Client: This patch on the target seems to ask for two opposite things. Greasy and aromatic side chains want to be covered by something nonpolar, yet acidic side chains crowd in beside them and want positive charge or hydrogen bonds. What are we working with?

Consultant: The target is TsaE, the tRNA threonylcarbamoyladenosine biosynthesis protein, from Alphaproteobacteria. The binder is a nanobody, which must satisfy both demands mainly through its three CDR loops. Structures and effects on binding alike are computed, judged by how a structure prediction model rates the interface; nothing here is measured.

Client: Here are the two chains, each numbered sequentially from its first residue.
Target sequence: MTTPPLTFSLPDAAATETLGARLGSVLKPGDIVLLHGDLGMGKTTLARGMIAALCGVTDAPSPTYTLVQSYDTESGDWLLHADLYRIEDEGELEELGLDDAFDDAICLIEWPDRLGRYLPSRRLDLHLVQDGAQRIAQIHPVGDWGGRLANV
Starting nanobody: QVQLVESGGGLVQAGGSLRLSCAASGNIPALAVMGWYRQTPGSQRELVATIKDLRFSGAGNTNYVDSVKGRFTISGDNAKNTVYLQMSSLKPEDTAVYYCNLNYRRRKTGEYYNYWGQGTQVTVSS

In silico complex, binder last:
Amino acid sequence: MTTPPLTFSLPDAAATETLGARLGSVLKPGDIVLLHGDLGMGKTTLARGMIAALCGVTDAPSPTYTLVQSYDTESGDWLLHADLYRIEDEGELEELGLDDAFDDAICLIEWPDRLGRYLPSRRLDLHLVQDGAQRIAQIHPVGDWGGRLANV
Amino acid sequence: QVQLVESGGGLVQAGGSLRLSCAASGNIPALAVMGWYRQTPGSQRELVATIKDLRFSGAGNTNYVDSVKGRFTISGDNAKNTVYLQMSSLKPEDTAVYYCNLNYRRRKTGEYYNYWGQGTQVTVSS
């Protein structure tokens, strides 16, 4: 059974952070959110909303230089925020070891096209795109999500 | 299997500094928690500091017991699979055997892994 896609209007950064917080409230370890979109579409803003909701951290740094930032959720679980923009080949990804964490952490991944063969079979594909004067988020659940997105 | 080897202990005067090292080898999981504990004779091991995951950095990756906050700093070197404890402003009360620990829980299976080093003595003279 597949979950239908969801679409949200994002008129400003506050709306993007709010969507992030609502998504964060339903995420569990083993959930992988792939953040798609061009530079400047709000991927990091959305991720910060999720991090704030799950971890209570309001000034999360961008992982562009470190590639992956890790957090403790308030429930005691692991959250990883990754930016794969600088990854150029699978060897670099293998050294990072991010896929080893897919079963054990909540993972928020920017620039997920770089995952290649490590693309998880169960995930949320979230696309931030421009639609006229505003941005929208399109969320495509892949794999079994049950009813977990019903209240997002 | 994971092996942990501590080094850097010794005798130091009160107010001095020491740096402990813990080298990890073997199949080290990406989401391991490493840390330092200490023990005096007749007491239980006490948590000193932890660091989550040698491969990643971020806010909240480290935790300290209150008695060492501001004096001790835990850090890691992913390339060497090594965790450090920089101890400053040492007090006679910090005298103990310091043990390195690595633990993790595999959420898919529920298995818990918990590894200890052999310990290194730190003695702080007054």
């Amino acid at each position: 059974m597949t979950t239908p896609p969801l679409t949200f209007s994002l008129p400003d950064a506050a709306a993007t952070e709010t969507l992030g917080a609502r998504l964060g409230s339903v995420l569990k370890p083993g959930d992988i959110v792939l953040l798609h979109g061009d530079l400047g579409m709000g991927k990091t803003t959305l991720a910060r909303g999720m991090i704030a909701a799950l971890c209570g951290v309001t000034d999360a740094p961008s992982p562009t230089y470190t590639l992956v930032q890790s957090y403790d959720t308030e429930s005691g679980d692991w959250l990883l925020h990754a930016d794969l923009y600088r990854i150029e080949d699978e060897g670099e990804l293998e050294e990072l070891g991010l896929d080893d964490a897919f079963d054990d952490a909540i993972c928020l991944i920017e620039w997920p096209d770089r995952l290649g063969r490590y693309l998880p079979s169960r995930r949320l594909d979230l696309h931030l795109v421009q639609d006229g004067a505003q941005r929208i988020a399109q969320i495509h659940p892949v794999g079994d999500w049950g009813g977990r997105l019903a209240n997002v | 299997q994971v092996q942990l080897v501590e080094s850097g202990g010794g005798l130091v005067q009160a107010g001095g500094s020491l740096r402990l090292s813990c080298a990890a080898s073997g199949n080290i999981p990406a989401l391991a928690v490493m840390g330092w504990y200490r023990q005096t004779p007749g007491s239980q091991r006490e948590l000193v500091a932890t660091i989550k995951d040698l491969r990643f950095s971020g806010a909240g990756n480290t935790n300290y017991v209150d008695s060492v906050k501001g004096r001790f700093t835990i850090s890691g070197d992913n390339a060497k699979n090594t965790v450090y404890l920089q101890m400053s402003s040492l007090k006679p009360e910090d005298t103990a055997v310091y043990y390195c620990n690595l633990n993790y829980r595999r959420r898919k299976t529920g298995e818990y892994y918990n590894y200890w080093g052999q310990g290194t003595q730190v003695t702080v003279s007054s």

Consultant: On the target, the greasy part includes Val68, Trp78, Leu80, Leu96 and Leu98, and the acids include Asp72, Asp77, Asp100 and Asp104. For the starting nanobody, the model settles on no trustworthy placement.

Client: The first step is A32F, in CDR1. What does a large aromatic do in place of a small alanine?

Consultant: Predicted affinity is higher, and A32F enters the running best. Phe32 only grazes the target's Trp78. With no reliable starting placement to compare, the contacts don't explain the gain.

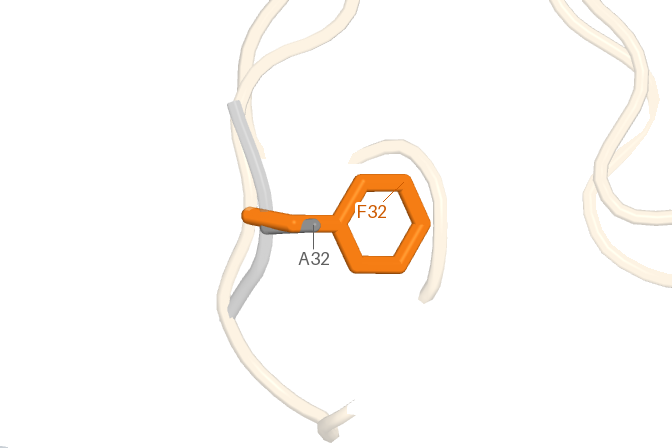
A32F in close-up, with the old side chain gray, the new one orange and any target residues blue; none lies close enough to be drawn. Here and below, any dashes link polar atoms that lie close in one sampled model; the discussion ignores those that don't recur across predictions.

Client: Next come L31Y in CDR1 plus K52Y and S57Y in CDR2. Leu31 lies against the target's Trp78, Ala101 and Asp104, Lys52 pairs with its Asp72, and Ser57 bonds backbone to backbone with its Val68. Do three tyrosines serve better?

Consultant: The triple mutant is less likely to bind, by the model, so the running best stands. Tyr31 gains a hydrogen bond to the target's Asp104, but Tyr52 and Tyr57 hold no steady contact, and the nanobody sits differently. Losing the positive charge opposite Asp72 probably hurts, though the three mutations can't be separated here.

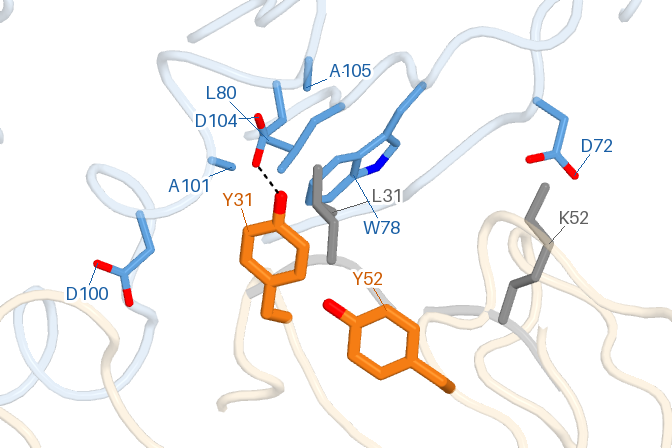
L31Y and K52Y beside the target's Asp72, Trp78, Leu80, Asp100, Ala101, Asp104 and Ala105.

Client: Then what about L31Y alone, with Lys52 and Ser57 kept?

Consultant: It is predicted to be strongly deleterious, and it is dropped. The model no longer finds a dependable placement, so there are no new contacts to read. Tyrosine's extra bulk and polarity may suit this greasy spot poorly.

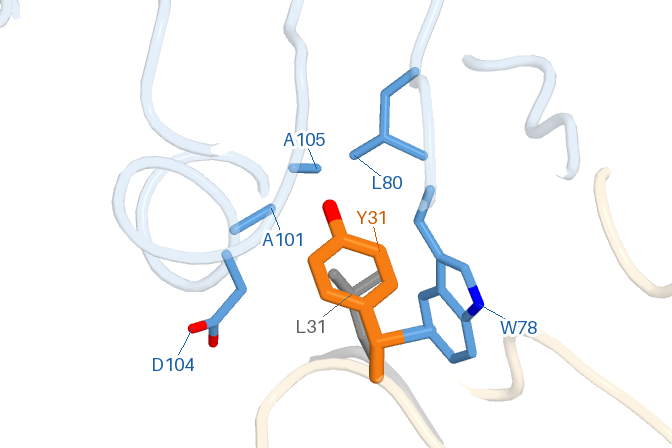
L31Y near the target's Trp78, Leu80, Ala101, Asp104 and Ala105.

Client: Now L54F, in CDR2. Leu54 has no steady contact with the target. Does a larger, aromatic side chain find one?

Consultant: Predicted affinity is higher, and Phe54 joins the running best, yet it makes no steady contact either. Ser57 gains backbone bonding with the target's Ser70, while Lys52 stops packing on Asp72, Phe56 leaves Leu98 and Asn61 loses its hydrogen bond to Asp72. That mixed exchange doesn't account for the gain.

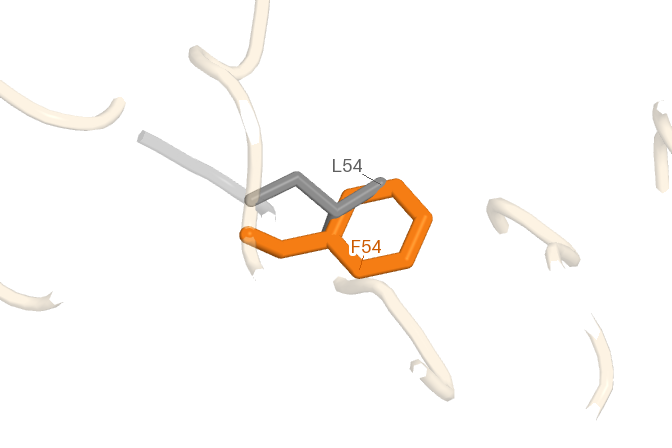
L54F in CDR2, with no target residue close enough to be drawn.

Client: The next step pairs G58L with A59T, late in CDR2. Both residues only brush the target, around Gln69 and Ser70. Is there room to build here?

Consultant: The pair is predicted to be neutral, and it isn't carried forward. Thr59 packs on the target's Gln69 and its side chain bonds to the backbone of Ser70, but Leu58 finds nothing steady. Elsewhere, Lys52 and Phe54 gain contacts while Phe56 gives up Val68 and Leu80. Gains and losses may simply offset.

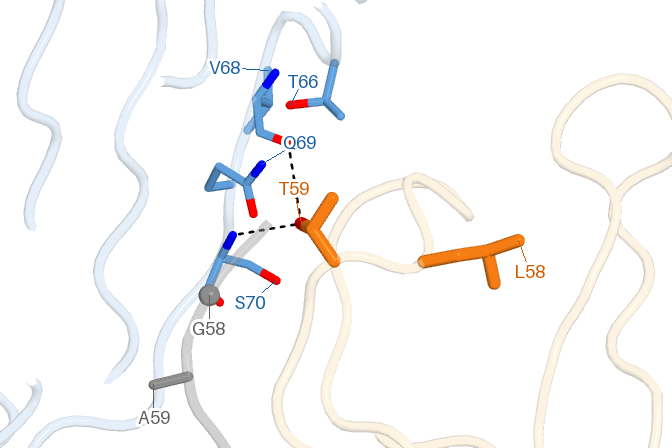
G58L and A59T near the target's Thr66, Val68, Gln69 and Ser70, with the old binder laid onto the new pose.

Client: A30Y in CDR1 is tried with F56N in CDR2. Ala30 rests on the target's Asp100, and Phe56 covers Val68 and Leu80. Can a tyrosine take over the greasy surface?

Consultant: By the model, this pair is less likely to bind, and the running best is unchanged. Tyr30 does reach the target's Val68, Leu80, Gly97, Leu98 and Ala101, while Asn56 shifts to Gln69. However, Ser57 loses its backbone bonds to Val68 and Ser70. That loss may outweigh the new packing, but neither mutation can be blamed alone.

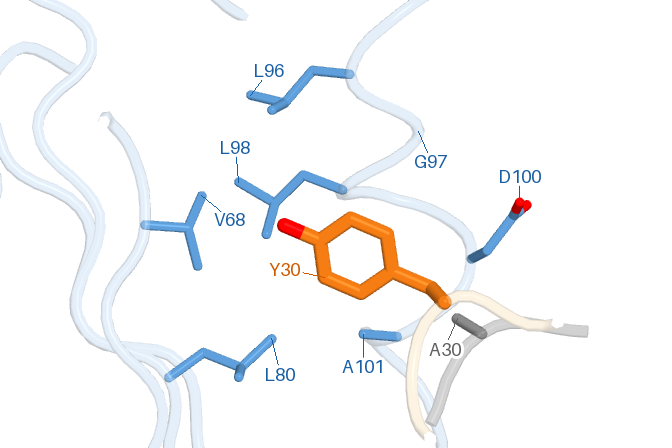
A30Y among the target's Val68, Leu80, Leu96, Gly97, Leu98, Asp100 and Ala101.

Client: Three mutations follow: L31I in CDR1, D53G in CDR2 and N103R in CDR3. Leu31 packs on the target's Trp78, Leu80, Ala101 and Asp104, Asp53 brushes Trp78, and Asn103 touches nothing steadily. What happens?

Consultant: Predicted affinity is higher, and all three join the running best. Ile31 keeps every contact Leu31 had, and Arg103 makes none. The pose shifts: the backbone of Ala30 now bonds to the target's Asp100, Lys52 packs on Asp72, and Phe54 packs on Val68 as Phe56 leaves it. Removing a negative charge near an acidic surface may help, but the credit stays shared.

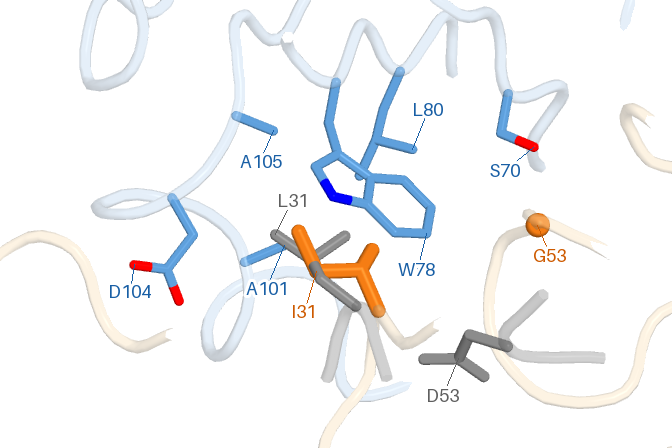
L31I and D53G near the target's Ser70, Trp78, Leu80, Ala101, Asp104 and Ala105.

Client: Back to position 32 with F32Y, which adds one hydroxyl to a ring that skims the target's Trp78. Does it matter?

Consultant: It is predicted to be deleterious, so Phe32 stays. Tyr32 skims the target's Trp78 just as lightly, and no contact change explains the drop. The added polarity is the only obvious suspect.

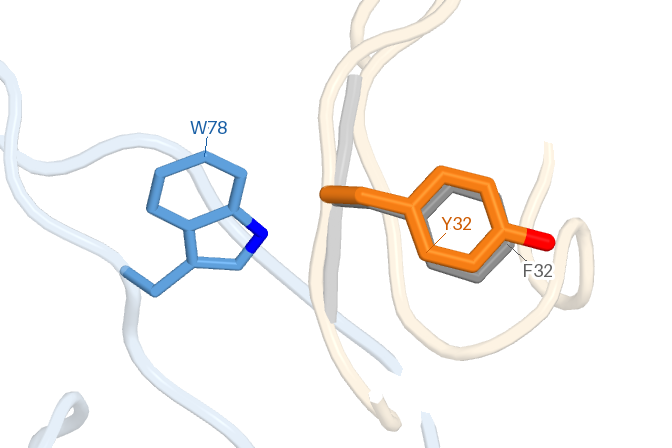
F32Y beside the target's Trp78.

Client: Then F54S. In the current pose Phe54 packs on the target's Val68, Leu80, Leu96 and Leu98, and its backbone bonds to Ser70. Could a small polar residue do?

Consultant: Predicted affinity is lower, and the mutation is rejected. Ser54 keeps a hydrogen bond to the target's Ser70 but abandons the greasy cluster. Phe56 moves onto Val68 and Leu80, while Ile31 loses Leu80 and Ala101. A small polar side chain likely can't replace the nonpolar cover.

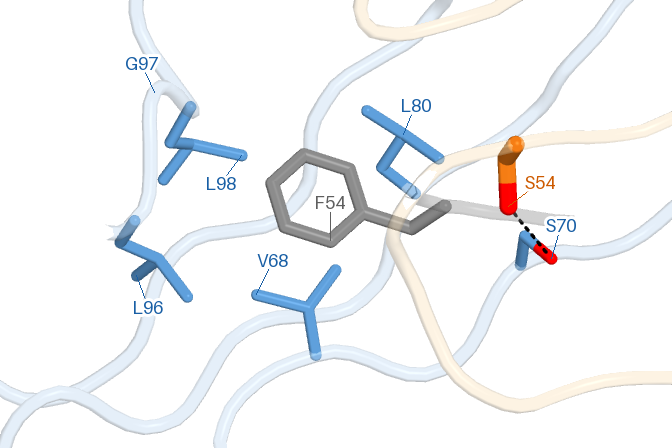
F54S near the target's Val68, Ser70, Leu80, Leu96, Gly97 and Leu98.

Client: Next, K52R in CDR2 with R107L in CDR3. Lys52 pairs with the target's Asp72 and packs on Trp78; Arg107 pairs with Asp77 and packs on Pro29 and Asp104. One charge is kept and the other removed. What is the effect?

Consultant: The pair is predicted to be beneficial, and both mutations are carried forward. Arg52 keeps Lys52's contacts and adds side-chain hydrogen bonds to the backbone of the target's Gly76 and Asp77. Leu107 gives up the salt bridge but keeps the packing and its own backbone bond to Asp104. Arginine's extra bonding capacity is a plausible source of the gain, though the two aren't tested apart.

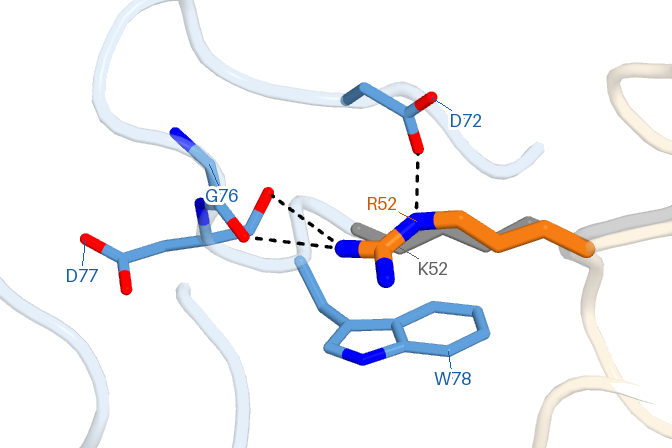
K52R beside the target's Asp72, Gly76, Asp77 and Trp78.

Client: P29G changes the nanobody's own Pro29, in CDR1, which just brushes the target's Asp100. Is it expendable?

Consultant: No: predicted affinity is much lower, and Pro29 is kept. Gly29 has no steady contact, and Asn61 loses its hydrogen bond to the target's Asp72. Those small losses don't explain so large a drop.

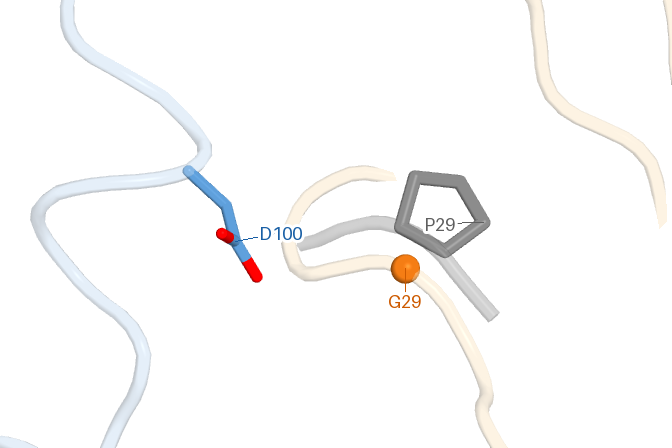
P29G in the nanobody, near the target's Asp100.

Client: R106F is in CDR3. Arg106 forms salt bridges with the target's Asp100 and Asp104 and bonds to the backbone of Asp100. Would an aromatic hold on there?

Consultant: The mutant is far less likely to bind, by the model, so Arg106 remains. No reliable placement survives. Phenylalanine has no charge to offer the two acids, which is probably the problem.

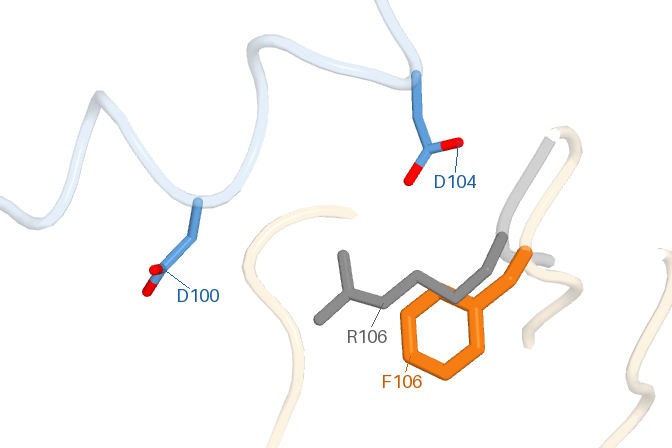
R106F facing the target's Asp100 and Asp104.

Client: And L107Y, next door? Leu107 packs on the target's Pro29 and Asp104 and bonds to Asp104 through its backbone.

Consultant: Predicted to be deleterious, it goes no further. Tyr107 keeps all of those contacts, but neighboring Arg106 loses its hydrogen bond to the backbone of the target's Asp100. The larger side chain may disturb that neighbor.

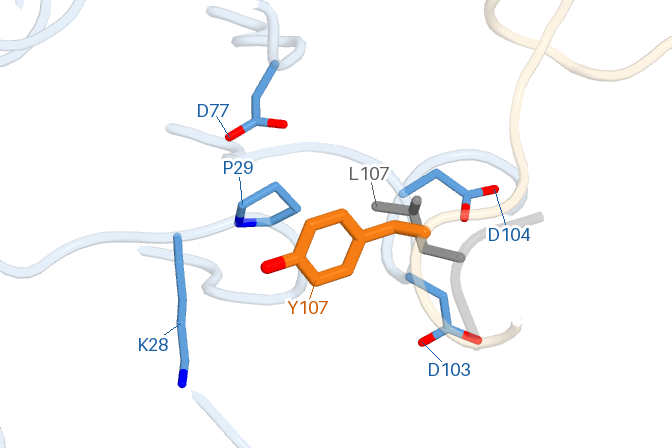
L107Y near the target's Lys28, Pro29, Asp77, Asp103 and Asp104.

Client: This step combines F54W with L107G: a bigger aromatic in CDR2, and no side chain at all in CDR3. Where does that lead?

Consultant: To a much lower predicted affinity, so neither is kept. Trp54 loses the whole greasy cluster, and Gly107 retains only its backbone bond to the target's Asp104. The pose shifts; Arg105 picks up a salt bridge with Asp77, but Ala30, Arg52 and Asn61 each lose a hydrogen bond. Tryptophan may be too large for the space Phe54 fills, though L107G shares the blame.

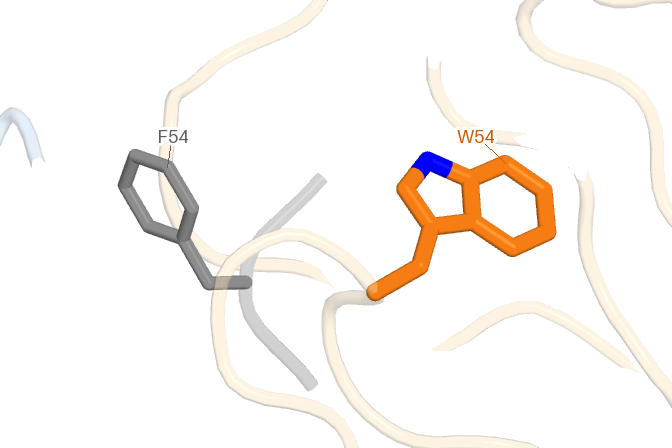
F54W with the old binder laid onto the new pose; no target residue is close enough to be drawn.

Client: G53E puts a negative charge into CDR2, where Gly53 merely brushes the target's Ser70 and Trp78. Is that tolerated?

Consultant: It is predicted to be strongly deleterious, and Gly53 stays. The model finds no dependable placement. Repulsion from the target's nearby acids is the likeliest reason.

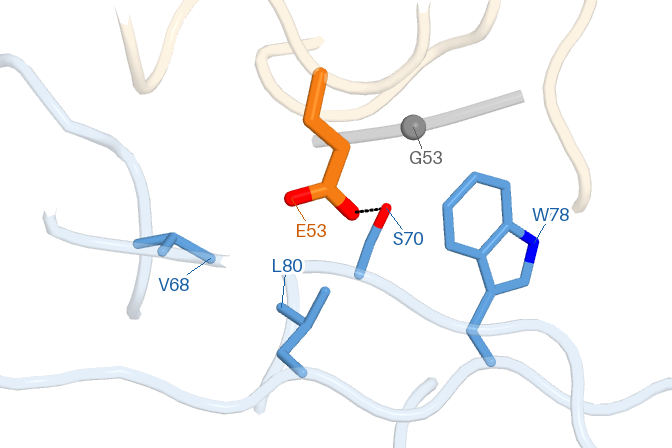
G53E near the target's Val68, Ser70, Trp78 and Leu80.

Client: Now F32L in CDR1 with L107T in CDR3. Both are smaller or more polar versions of what is there. Do they hold?

Consultant: The double mutant is far less likely to bind, by the model, and the running best stands. Leu32 still grazes the target's Trp78, and Thr107 even adds a side-chain bond to the backbone of Asp104. But Ile31 loses Ala101, Arg52 loses its bond to Gly76, and Arg106 loses its bond to the backbone of Asp100. Which mutation causes this is unresolved.

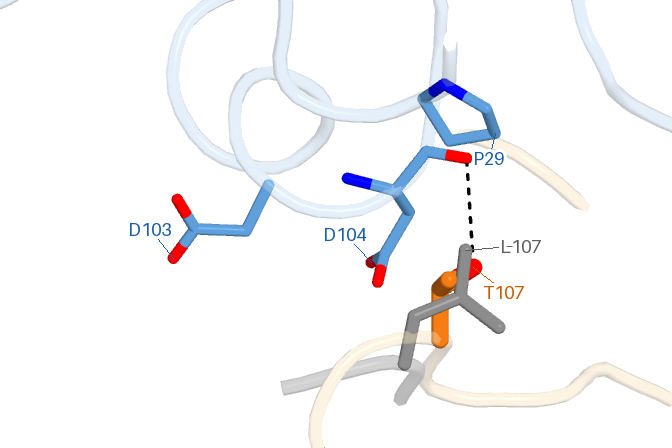
L107T near the target's Pro29, Asp103 and Asp104.

Client: F54M keeps position 54 nonpolar but removes the ring. Is greasiness enough?

Consultant: Apparently not: predicted affinity is much lower, and Phe54 is retained. The model gives no trustworthy placement. Methionine is nonpolar but not aromatic, so the flat ring itself may matter against the target's Val68, Leu80, Leu96 and Leu98.

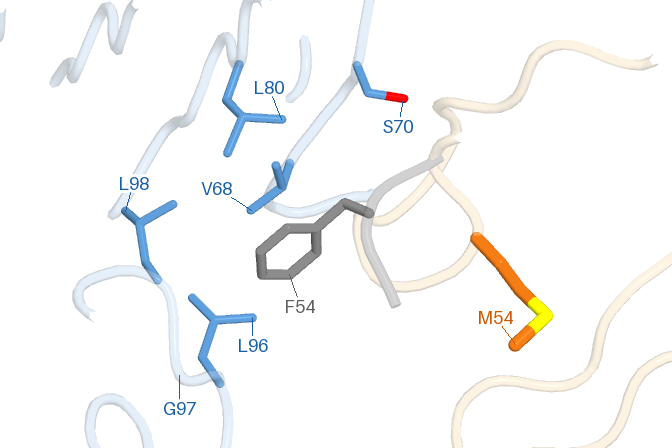
F54M laid onto the earlier design's pose, near the target's Val68, Ser70, Leu80, Leu96, Gly97 and Leu98.

Client: Last, I31L restores the original leucine in CDR1. Does the isoleucine earn its place?

Consultant: The reversal is predicted to be neutral, and Ile31 simply stays. Leu31 packs on the same target residues: Trp78, Leu80, Ala101 and Asp104. The two are similar in size and equally nonpolar.

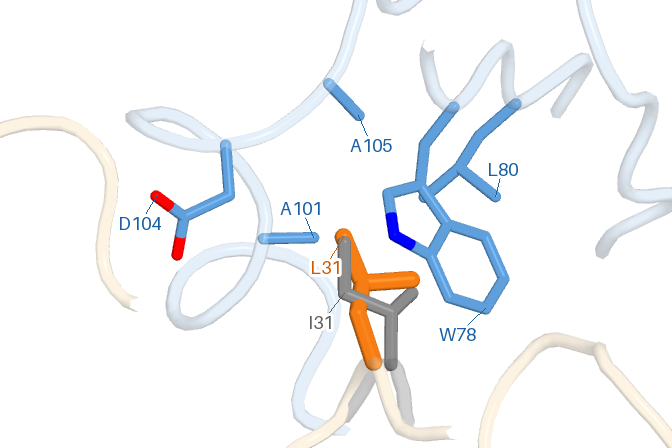
I31L beside the target's Trp78, Leu80, Ala101, Asp104 and Ala105.

Client: So which design finishes as the overall best?

Consultant: The one carrying L31I, A32F, K52R, D53G, L54F, N103R and R107L. It is predicted to bind far better than the start, with a confidently modelled interface.
Final nanobody: QVQLVESGGGLVQAGGSLRLSCAASGNIPAIFVMGWYRQTPGSQRELVATIRGFRFSGAGNTNYVDSVKGRFTISGDNAKNTVYLQMSSLKPEDTAVYYCNLRYRRLKTGEYYNYWGQGTQVTVSS

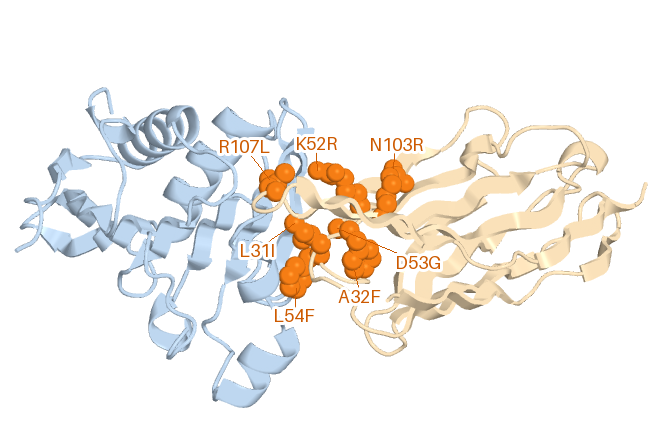
The whole final complex, target pale blue and nanobody pale orange, with the side chains that differ from the start as orange spheres.

Client: What, then, does this target want from a binder?

Consultant: The predictions favor a greasy center held between positive charges. Position 54 wants phenylalanine over the target's Val68, Leu80, Leu96 and Leu98: leucine, serine and methionine all fare worse, as does tryptophan, though only alongside L107G. Position 31 wants a medium-sized nonpolar residue, leucine or isoleucine, and not tyrosine. Position 32 favors phenylalanine over alanine or tyrosine, for reasons the contacts don't show.

Around that center, the acids call for arginine. Arg106 answers the target's Asp100 and Asp104, and losing it is very costly in the model. A positive residue at 52 answers Asp72; arginine looks better than lysine, but that rests on a paired step. Leucine suits 107 better than tyrosine, while the evidence against glycine and threonine there comes from combinations.

Avoid negative charge at position 53, where glutamate fares very badly, and leave the nanobody's Pro29 alone. Above all, new contacts are no guarantee: Tyr30 and Thr107 both gain some, in designs predicted to bind less well.